# Nanobody swaps against a DUF6265 domain

The site on this DUF6265 domain-containing protein from Sphaerotilaceae posed a mixed chemical problem: a nanobody had to cover greasy strand side chains while accommodating the charged and polar groups around them.

Target sequence: MLATLLLAAGLSASPADLAFMQGSWEGRLGSLQLQERWTDAAGGLMLGVARNLKGEGAARRAVGFEFLRIEFRQDGSVVYVAQPQGRPPTEFRLTALETGSARFENPQHDHPKSIRYRLEGPDDLVAELEGTEGTQRFRFQRAPSGER

Starting nanobody: QVQLQESGGGLVQAGGSLRLSCAASGRTSDLFGMGWFRQAPGKEREFVATIMLLLGTTYYTDSVKGRFTISRDNAKNTVYLQMNSLKPDDTAVYYCAASEKWGSWKLEAEDVNYWGQGTQVTVSS

Modelled complex:
């Protein structure tokens, strides 16, 4: 008996599989301060934002942003949608999933082709952008929950 | 405010080399990316190469990978494009570009704050 292995396009997941990304996250890259926030996955939708800042105190100013979301679509696919600077969306499909780690890919995109979020400790998140020229890594610490 | 000054363009035979330079002056401490775009007659301006100034990471459009190298000299606020194995299809006006916007992706034309005046590169067969 010959078993045929079929590879599905894209990978399904539950909201619980991506819960590790939920929260407020802060990091630094030289003079750049990085902020990223993700909601829970309510109604098959997980919302995200990135805000990039330079300067300190009253002199802090925004120097970049992204609108982000993850859609748990009715066809079973899980899609990371990025709008850097609010530009038209680019979609990346979930292709790998492990505890505390998710990889989204778009091989048709010039850069990045892959976006991966990976928890390295309960409060340590790494975002990795990969393409043919290599990998960029952005390291975040979980920020305290917003309180008044 | 930033001013960009390109140099190094010219006429070269196919298979030859050129090195473009872009000197940035003014308020350069606000820059996050510098790079090169090019525009051939009748075409839209297209991305060629970028260097992310905080990371030092470089990106290239597919058609120039392995032939072009972007680099920088931070002491002079200067970015270089070494162009080897030039082809007639590389003929274009080459523009230096700089951005005060942070992006984790390649430098997009919409994010460019400052453009150089352009330098002509002509590759003959």
């Amino acid at each position: 008996m010959l078993a045929t292995l079929l590879l599905a396009a894209g990978l399904s997941a539950s909201p619980a599989d991506l819960a590790f990304m939920q929260g407020s996250w802060e990091g630094r890259l030289g003079s750049l301060q990085l902020q990223e926030r993700w909601t829970d996955a309510a109604g098959g939708l997980m919302l995200g934002v990135a805000r990039n800042l330079k300067g300190e105190g009253a002199a802090r100013r925004a120097v970049g942003f992204e609108f982000l979301r993850i859609e748990f679509r009715q066809d079973g696919s899980v899609v990371y949608v990025a709008q850097p600077q609010g530009r038209p969306p680019t979609e990346f499909r979930l292709t790998a999933l492990e505890t505390g780690s998710a990889r989204f890919e778009n091989p048709q995109h010039d850069h990045p082709k892959s976006i991966r979020y990976r928890l390295e400790g309960p409060d340590d998140l790494v975002a990795e952008l990969e393409g043919t020229e290599g990998t960029q890594r952005f390291r975040f610490q979980r920020a305290p929950s917003g309180e008044r | 405010q930033v001013q960009l000054q390109e140099s190094g363009g010219g006429l070269v035979q196919a298979g030859g080399s050129l090195r473009l330079s872009c000197a940035a002056s003014g308020r350069t401490s606000d820059l996050f990316g510098m790079g090169w775009f090019r525009q051939a007659p009748g075409k839209e301006r297209e991305f060629v190469a970028t260097i992310m100034l905080l990371l030092g990471t470089t990106y290239y459009t597919d058609s120039v990978k392995g032939r072009f190298t972007i680099s920088r000299d931070n002491a002079k606020n200067t970015v270089y494009l070494q162009m080897n194995s030039l082809k007639p299809d590389d003929t274009a006006v080459y523009y230096c570009a700089a951005s005060e916007k942070w992006g984790s992706w390649k430098l997009e034309a919409e994010d460019v704050n400052y453009w150089g005046q352009g330098t002509q590169v002509t590759v003959s067969s």

Numbering runs sequentially along each chain, not by an antibody scheme. All structures and binding changes here were a model's predictions, not observations.

## CDR1 and the interface rim

In design 1, it would seem that p.Asp30Thr/p.Thr58Ile left predicted affinity far below that of the start, with no reliable pose. Binder Asp30 had formed salt bridges with target Lys54 and Arg61, which neutral threonine cannot do. Binder Thr58 had only grazed target Glu133.

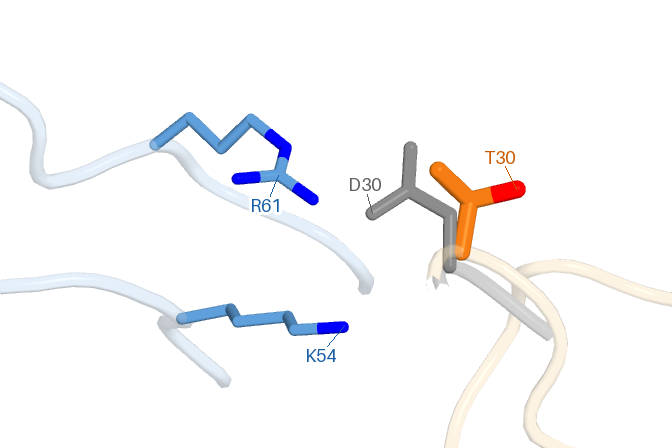
p.Asp30Thr laid onto the earlier pose by target Lys54 and Arg61, with the old side chain gray, the new orange and target residues blue. Here and below, any dashes link polar atoms that lie close in one sampled model; some don't hold up in repeat predictions, and the text doesn't count them.

Following p.Leu54Ile/p.Trp105Gly/p.Glu108Pro, the modelled complex of design 2 was about equally stable. Binder position 54 shifted from target Leu32 to Leu29, and Pro108 kept little contact with target Arg87. Glycine gave up the tryptophan's broad packing, including target Pro84, Phe92 and Pro112, suggesting that this patch was dispensable.

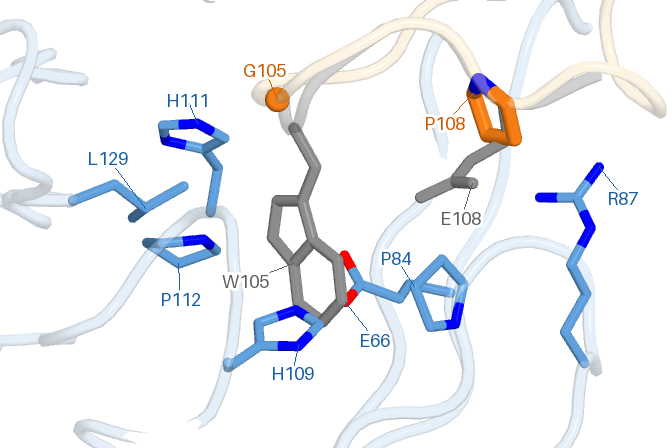
p.Trp105Gly/p.Glu108Pro with target Pro84, Arg87, His111 and Pro112.

Design 3, p.Thr58Ile/p.Asp111Gly, was predicted to be a far worse binder and had no dependable pose. Glycine removed the charge that paired with target Arg87. Since design 1 also carried Ile58, that swap was equally suspect.

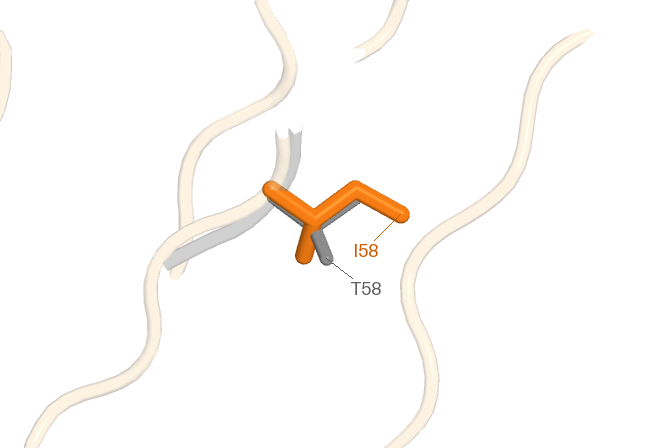
p.Thr58Ile laid onto the earlier pose, with no target residue close enough to draw.

In design 4, p.Ser29Asp/p.Trp105Gly appeared to raise predicted affinity, and both swaps entered the running best. Binder residue 29 kept its backbone hydrogen bond to target Lys54, and its new negative charge may have suited that basic edge. Gly105 merely brushed target His111. Near target Asp110, the binder lost its Lys106 salt bridge and brought Asp62 unfavorably close, so the contacts did not explain the gain.

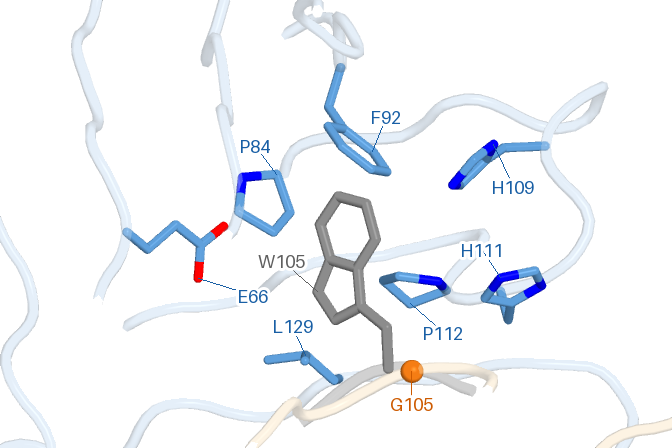
p.Trp105Gly with target Pro84, Phe92, His111 and Pro112.

## The strand face and neighboring loops

Following p.Phe32Tyr/p.Thr57Tyr, design 5 was computed to be far less stable, with no trustworthy pose. Binder Phe32 had rested on target Leu32, Lys54 and Val63, while Thr57 had skimmed target Gln136. An added hydroxyl at the first site or a bulky ring at the second may have fitted poorly.

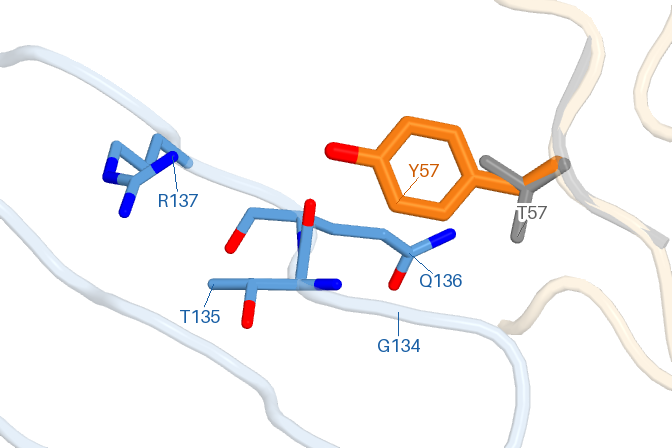
p.Thr57Tyr laid onto the earlier pose by target Thr135 and Gln136.

Design 6, p.Thr58Ser/p.Trp102Phe/p.Ser104Val, was predicted to bind better and became the running best. Binder Ser58 gained a backbone hydrogen bond to target Glu133. Phe102's smaller ring still covered target Leu29, Leu32, Asn52 and Val63, and the backbone bond to Val63 survived. Val104 traded a backbone bond to target Gln136 for packing against target Gln85. Binder Lys65 now paired with target Asp110, and the Asp62 repulsion disappeared. No single swap could be credited.

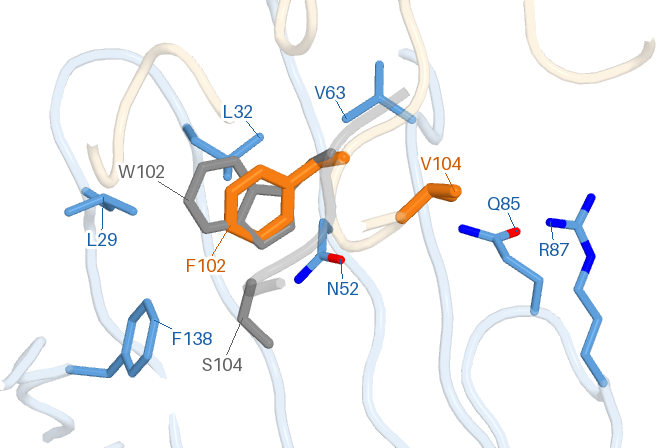
p.Trp102Phe/p.Ser104Val with target Leu29, Leu32, Val63, Gln85 and Phe138.

In design 7, p.Phe32Leu/p.Lys101Pro seemed to lower predicted affinity sharply, leaving the pose uncertain. Leucine shrank the side chain facing target Val63. Proline removed a positive charge near target Arg87, which should have helped, but may also have distorted the CDR3 backbone beside binder Phe102.

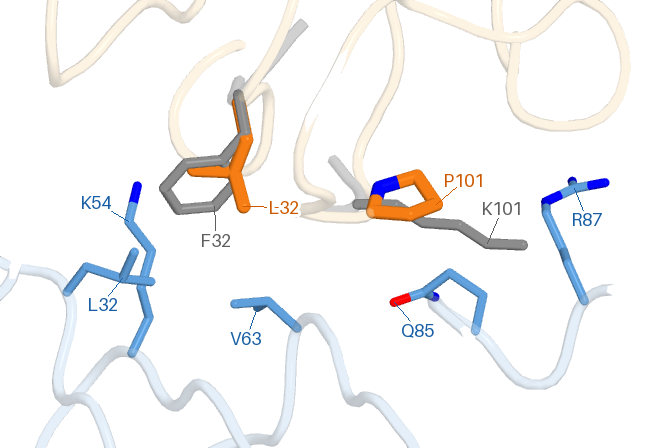
p.Phe32Leu/p.Lys101Pro with target Leu32, Lys54, Val63 and Arg87.

Following p.Thr57Ser/p.Ser58Thr/p.Val104Pro, the modelled complex of design 8 was less stable. Binder residue 57 lost its packing on target His111 and its hydrogen bond to target Gln136, and residue 58 lost its bond to target Glu133. Pro104 lay against target Leu129 instead of Gln85. The salt bridge from binder Lys65 also went, so the cost may have been shared.

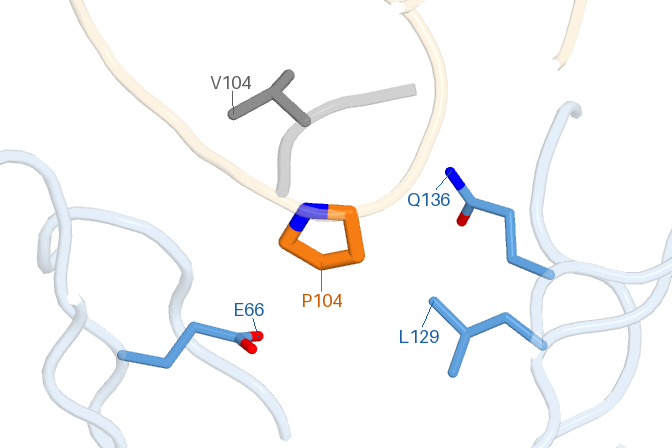
p.Val104Pro with target Glu66, Leu129 and Gln136, the old binder laid onto the new pose.

Design 9, p.Tyr59Leu/p.Asp111Glu, was a roughly neutral change by prediction and was not kept. Leucine still touched target His111 but could not hydrogen-bond to its backbone, while glutamate preserved the salt bridge to target Arg87. New packing of binder Val104 on target Leu129 and Phe138 may have offset lost polar contacts.

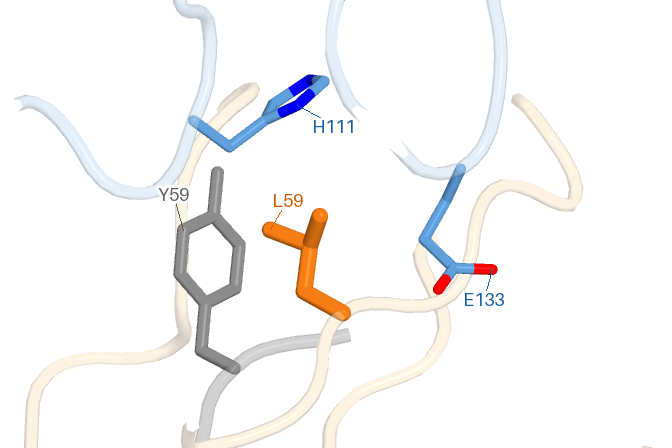
p.Tyr59Leu with target His111 and Glu133.

In design 10, it would seem that p.Leu55Arg/p.Glu100Asn left predicted affinity far lower, with no credible pose. Binder Leu55 had nestled against target Leu29, Gln136 and Phe138, a largely greasy spot where a charge was probably costly. Binder Glu100 had only grazed target Arg61 and Val63.

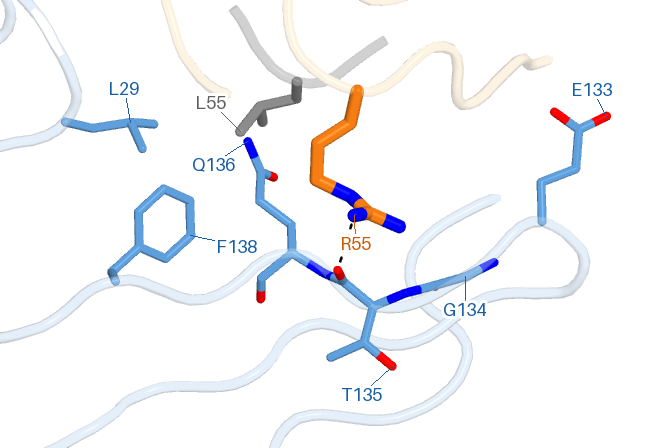
p.Leu55Arg with target Leu29, Gln136 and Phe138.

## CDR3 and the flanking CDR contacts

Following p.Phe32Leu/p.Lys101Ile, design 11 was computed to be more stable and became the running best. Binder Leu32 retained contact only with target Val63. Ile101 packed against target Gln85 and removed the like charge near target Arg87, while binder Phe102 now reached target Phe138. Design 7 had differed only in having proline at 101, which pointed to proline as the cause of that setback.

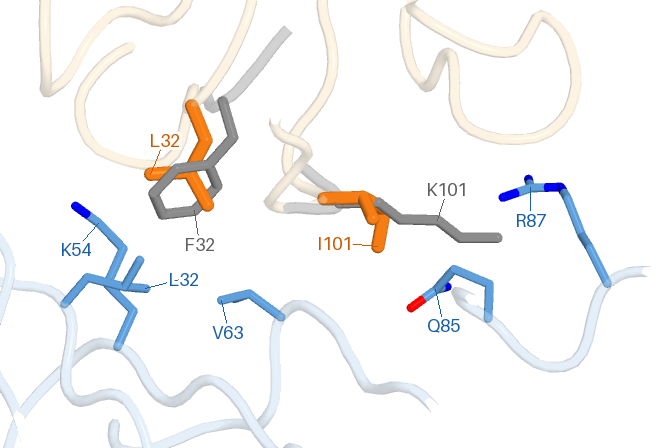
p.Phe32Leu/p.Lys101Ile with target Val63, Gln85 and Arg87.

Design 12, p.Thr28Val/p.Leu54Ile, was predicted to bind about as well and was set aside. Binder position 28 made no lasting target contact either way. Ile54 covered target Leu29 and Leu32 as leucine had, suggesting that either aliphatic shape served.

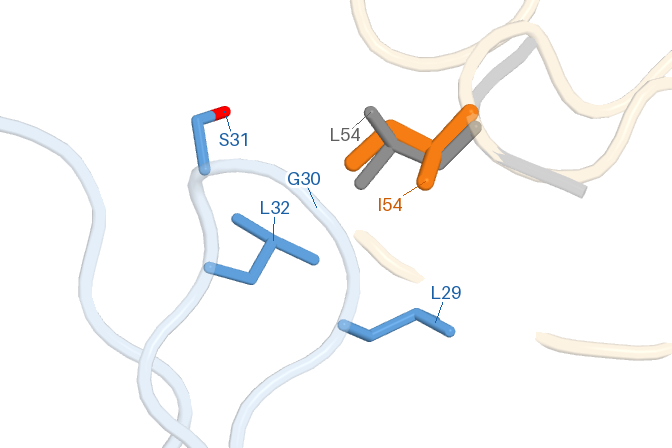
p.Leu54Ile with target Leu29, Ser31 and Leu32.

In design 13, p.Ile101Pro/p.Val104Asp appeared to reduce predicted affinity greatly, and no firm pose emerged. Proline again occupied binder position 101, displacing the isoleucine against target Gln85. Aspartate put a charge where valine had packed on target Leu129 and Phe138. Either could have been enough.

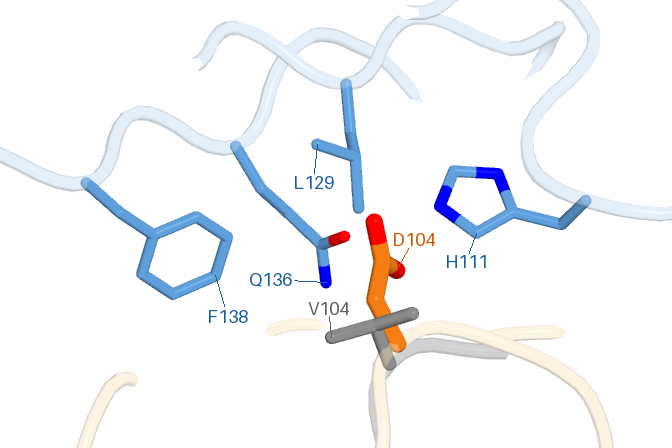
p.Val104Asp laid onto the earlier pose by target His111, Leu129, Gln136 and Phe138.

Following p.Ile101Lys/p.Val104Pro, the modelled complex of design 14 was less stable. Binder Lys101 made only glancing contact with target Val63 and Gln85. Pro104, which has no backbone NH, kept target Leu129 and the bond to Gln136 but lost Phe138 and the backbone bond to His111. Both swaps plausibly contributed.

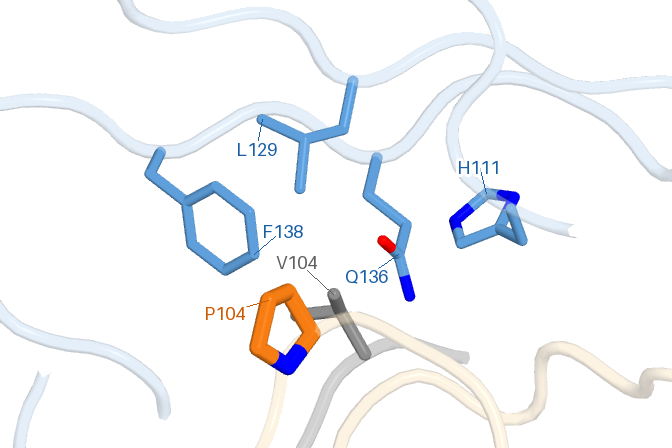
p.Val104Pro with target His111, Leu129, Gln136 and Phe138.

Design 15, p.Thr57Asp/p.Phe102Arg, was predicted to be a far worse binder, with an unresolved pose. Binder Thr57 had hydrogen-bonded to target Gln136. Arginine replaced the ring covering target Leu29, Leu32, Asn52 and Phe138, and burying its charge there seemed the likelier penalty.

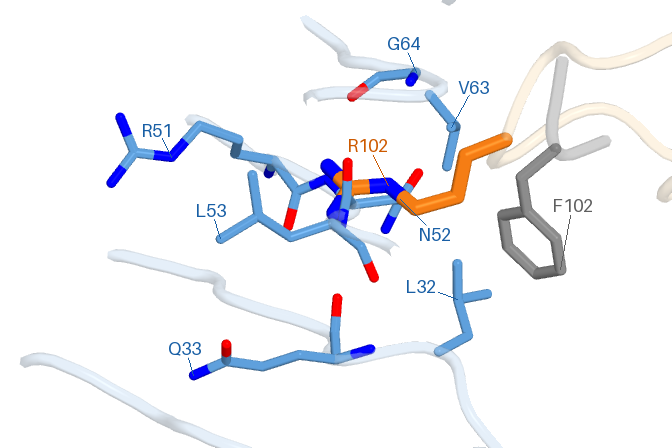
p.Phe102Arg laid onto the earlier pose by target Leu32, Asn52 and Val63.

In design 16, it would seem that p.Thr57Ser/p.Val104Tyr left predicted affinity about where it was, and neither swap was kept. Serine preserved the hydrogen bond to target Gln136. Tyrosine retained valine's packing and backbone bonds and added a hydrogen bond to target Glu66, without evident net benefit.

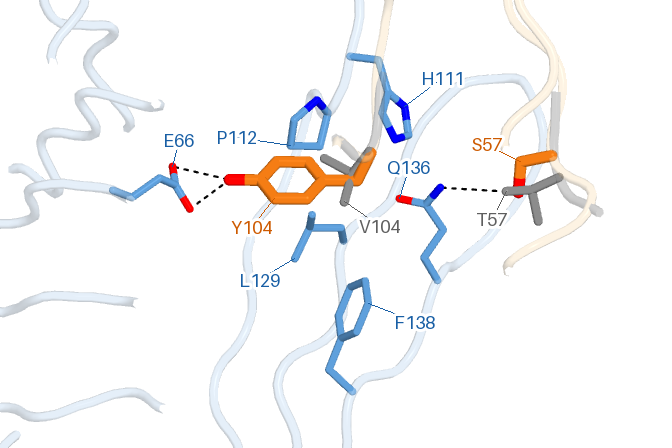
p.Thr57Ser/p.Val104Tyr with target Glu66, Leu129, Gln136 and Phe138.

## The whole interface

Design 11 was the best overall, with a confidently modelled interface and far better predicted binding than the start. It carried p.Ser29Asp/p.Phe32Leu/p.Thr58Ser/p.Lys101Ile/p.Trp102Phe/p.Ser104Val/p.Trp105Gly.

Final nanobody: QVQLQESGGGLVQAGGSLRLSCAASGRTDDLLGMGWFRQAPGKEREFVATIMLLLGTSYYTDSVKGRFTISRDNAKNTVYLQMNSLKPDDTAVYYCAASEIFGVGKLEAEDVNYWGQGTQVTVSS

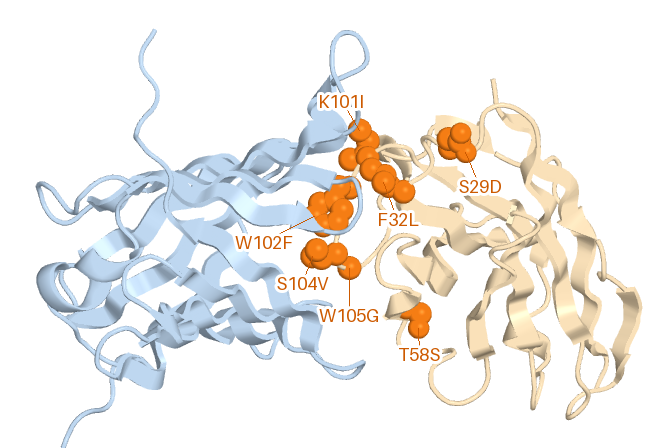
The final complex, with the target pale blue, the binder pale orange and the side chains that differ from the start as orange spheres.

The predictions favored a hydrophobic center: aliphatic residues at binder positions 54 and 55 and an aromatic at 102 over target Leu29, Leu32 and Phe138, with valine or tyrosine at 104 against target Leu129. Beside these, they favored binder Leu32 on target Val63, Ile101 on target Gln85, and small hydroxyl residues at binder 57 and 58. Acids at binder 30, 110 and 111 complemented target Arg61 and Arg87, while binder 105 needed no bulk.

The clearest swap to avoid was proline at binder 101. Charges at 55, 102 or 104, proline at 104, isoleucine at 58 and loss of the acid at 30 or 111 also accompanied weaker predicted binding, though always alongside other swaps.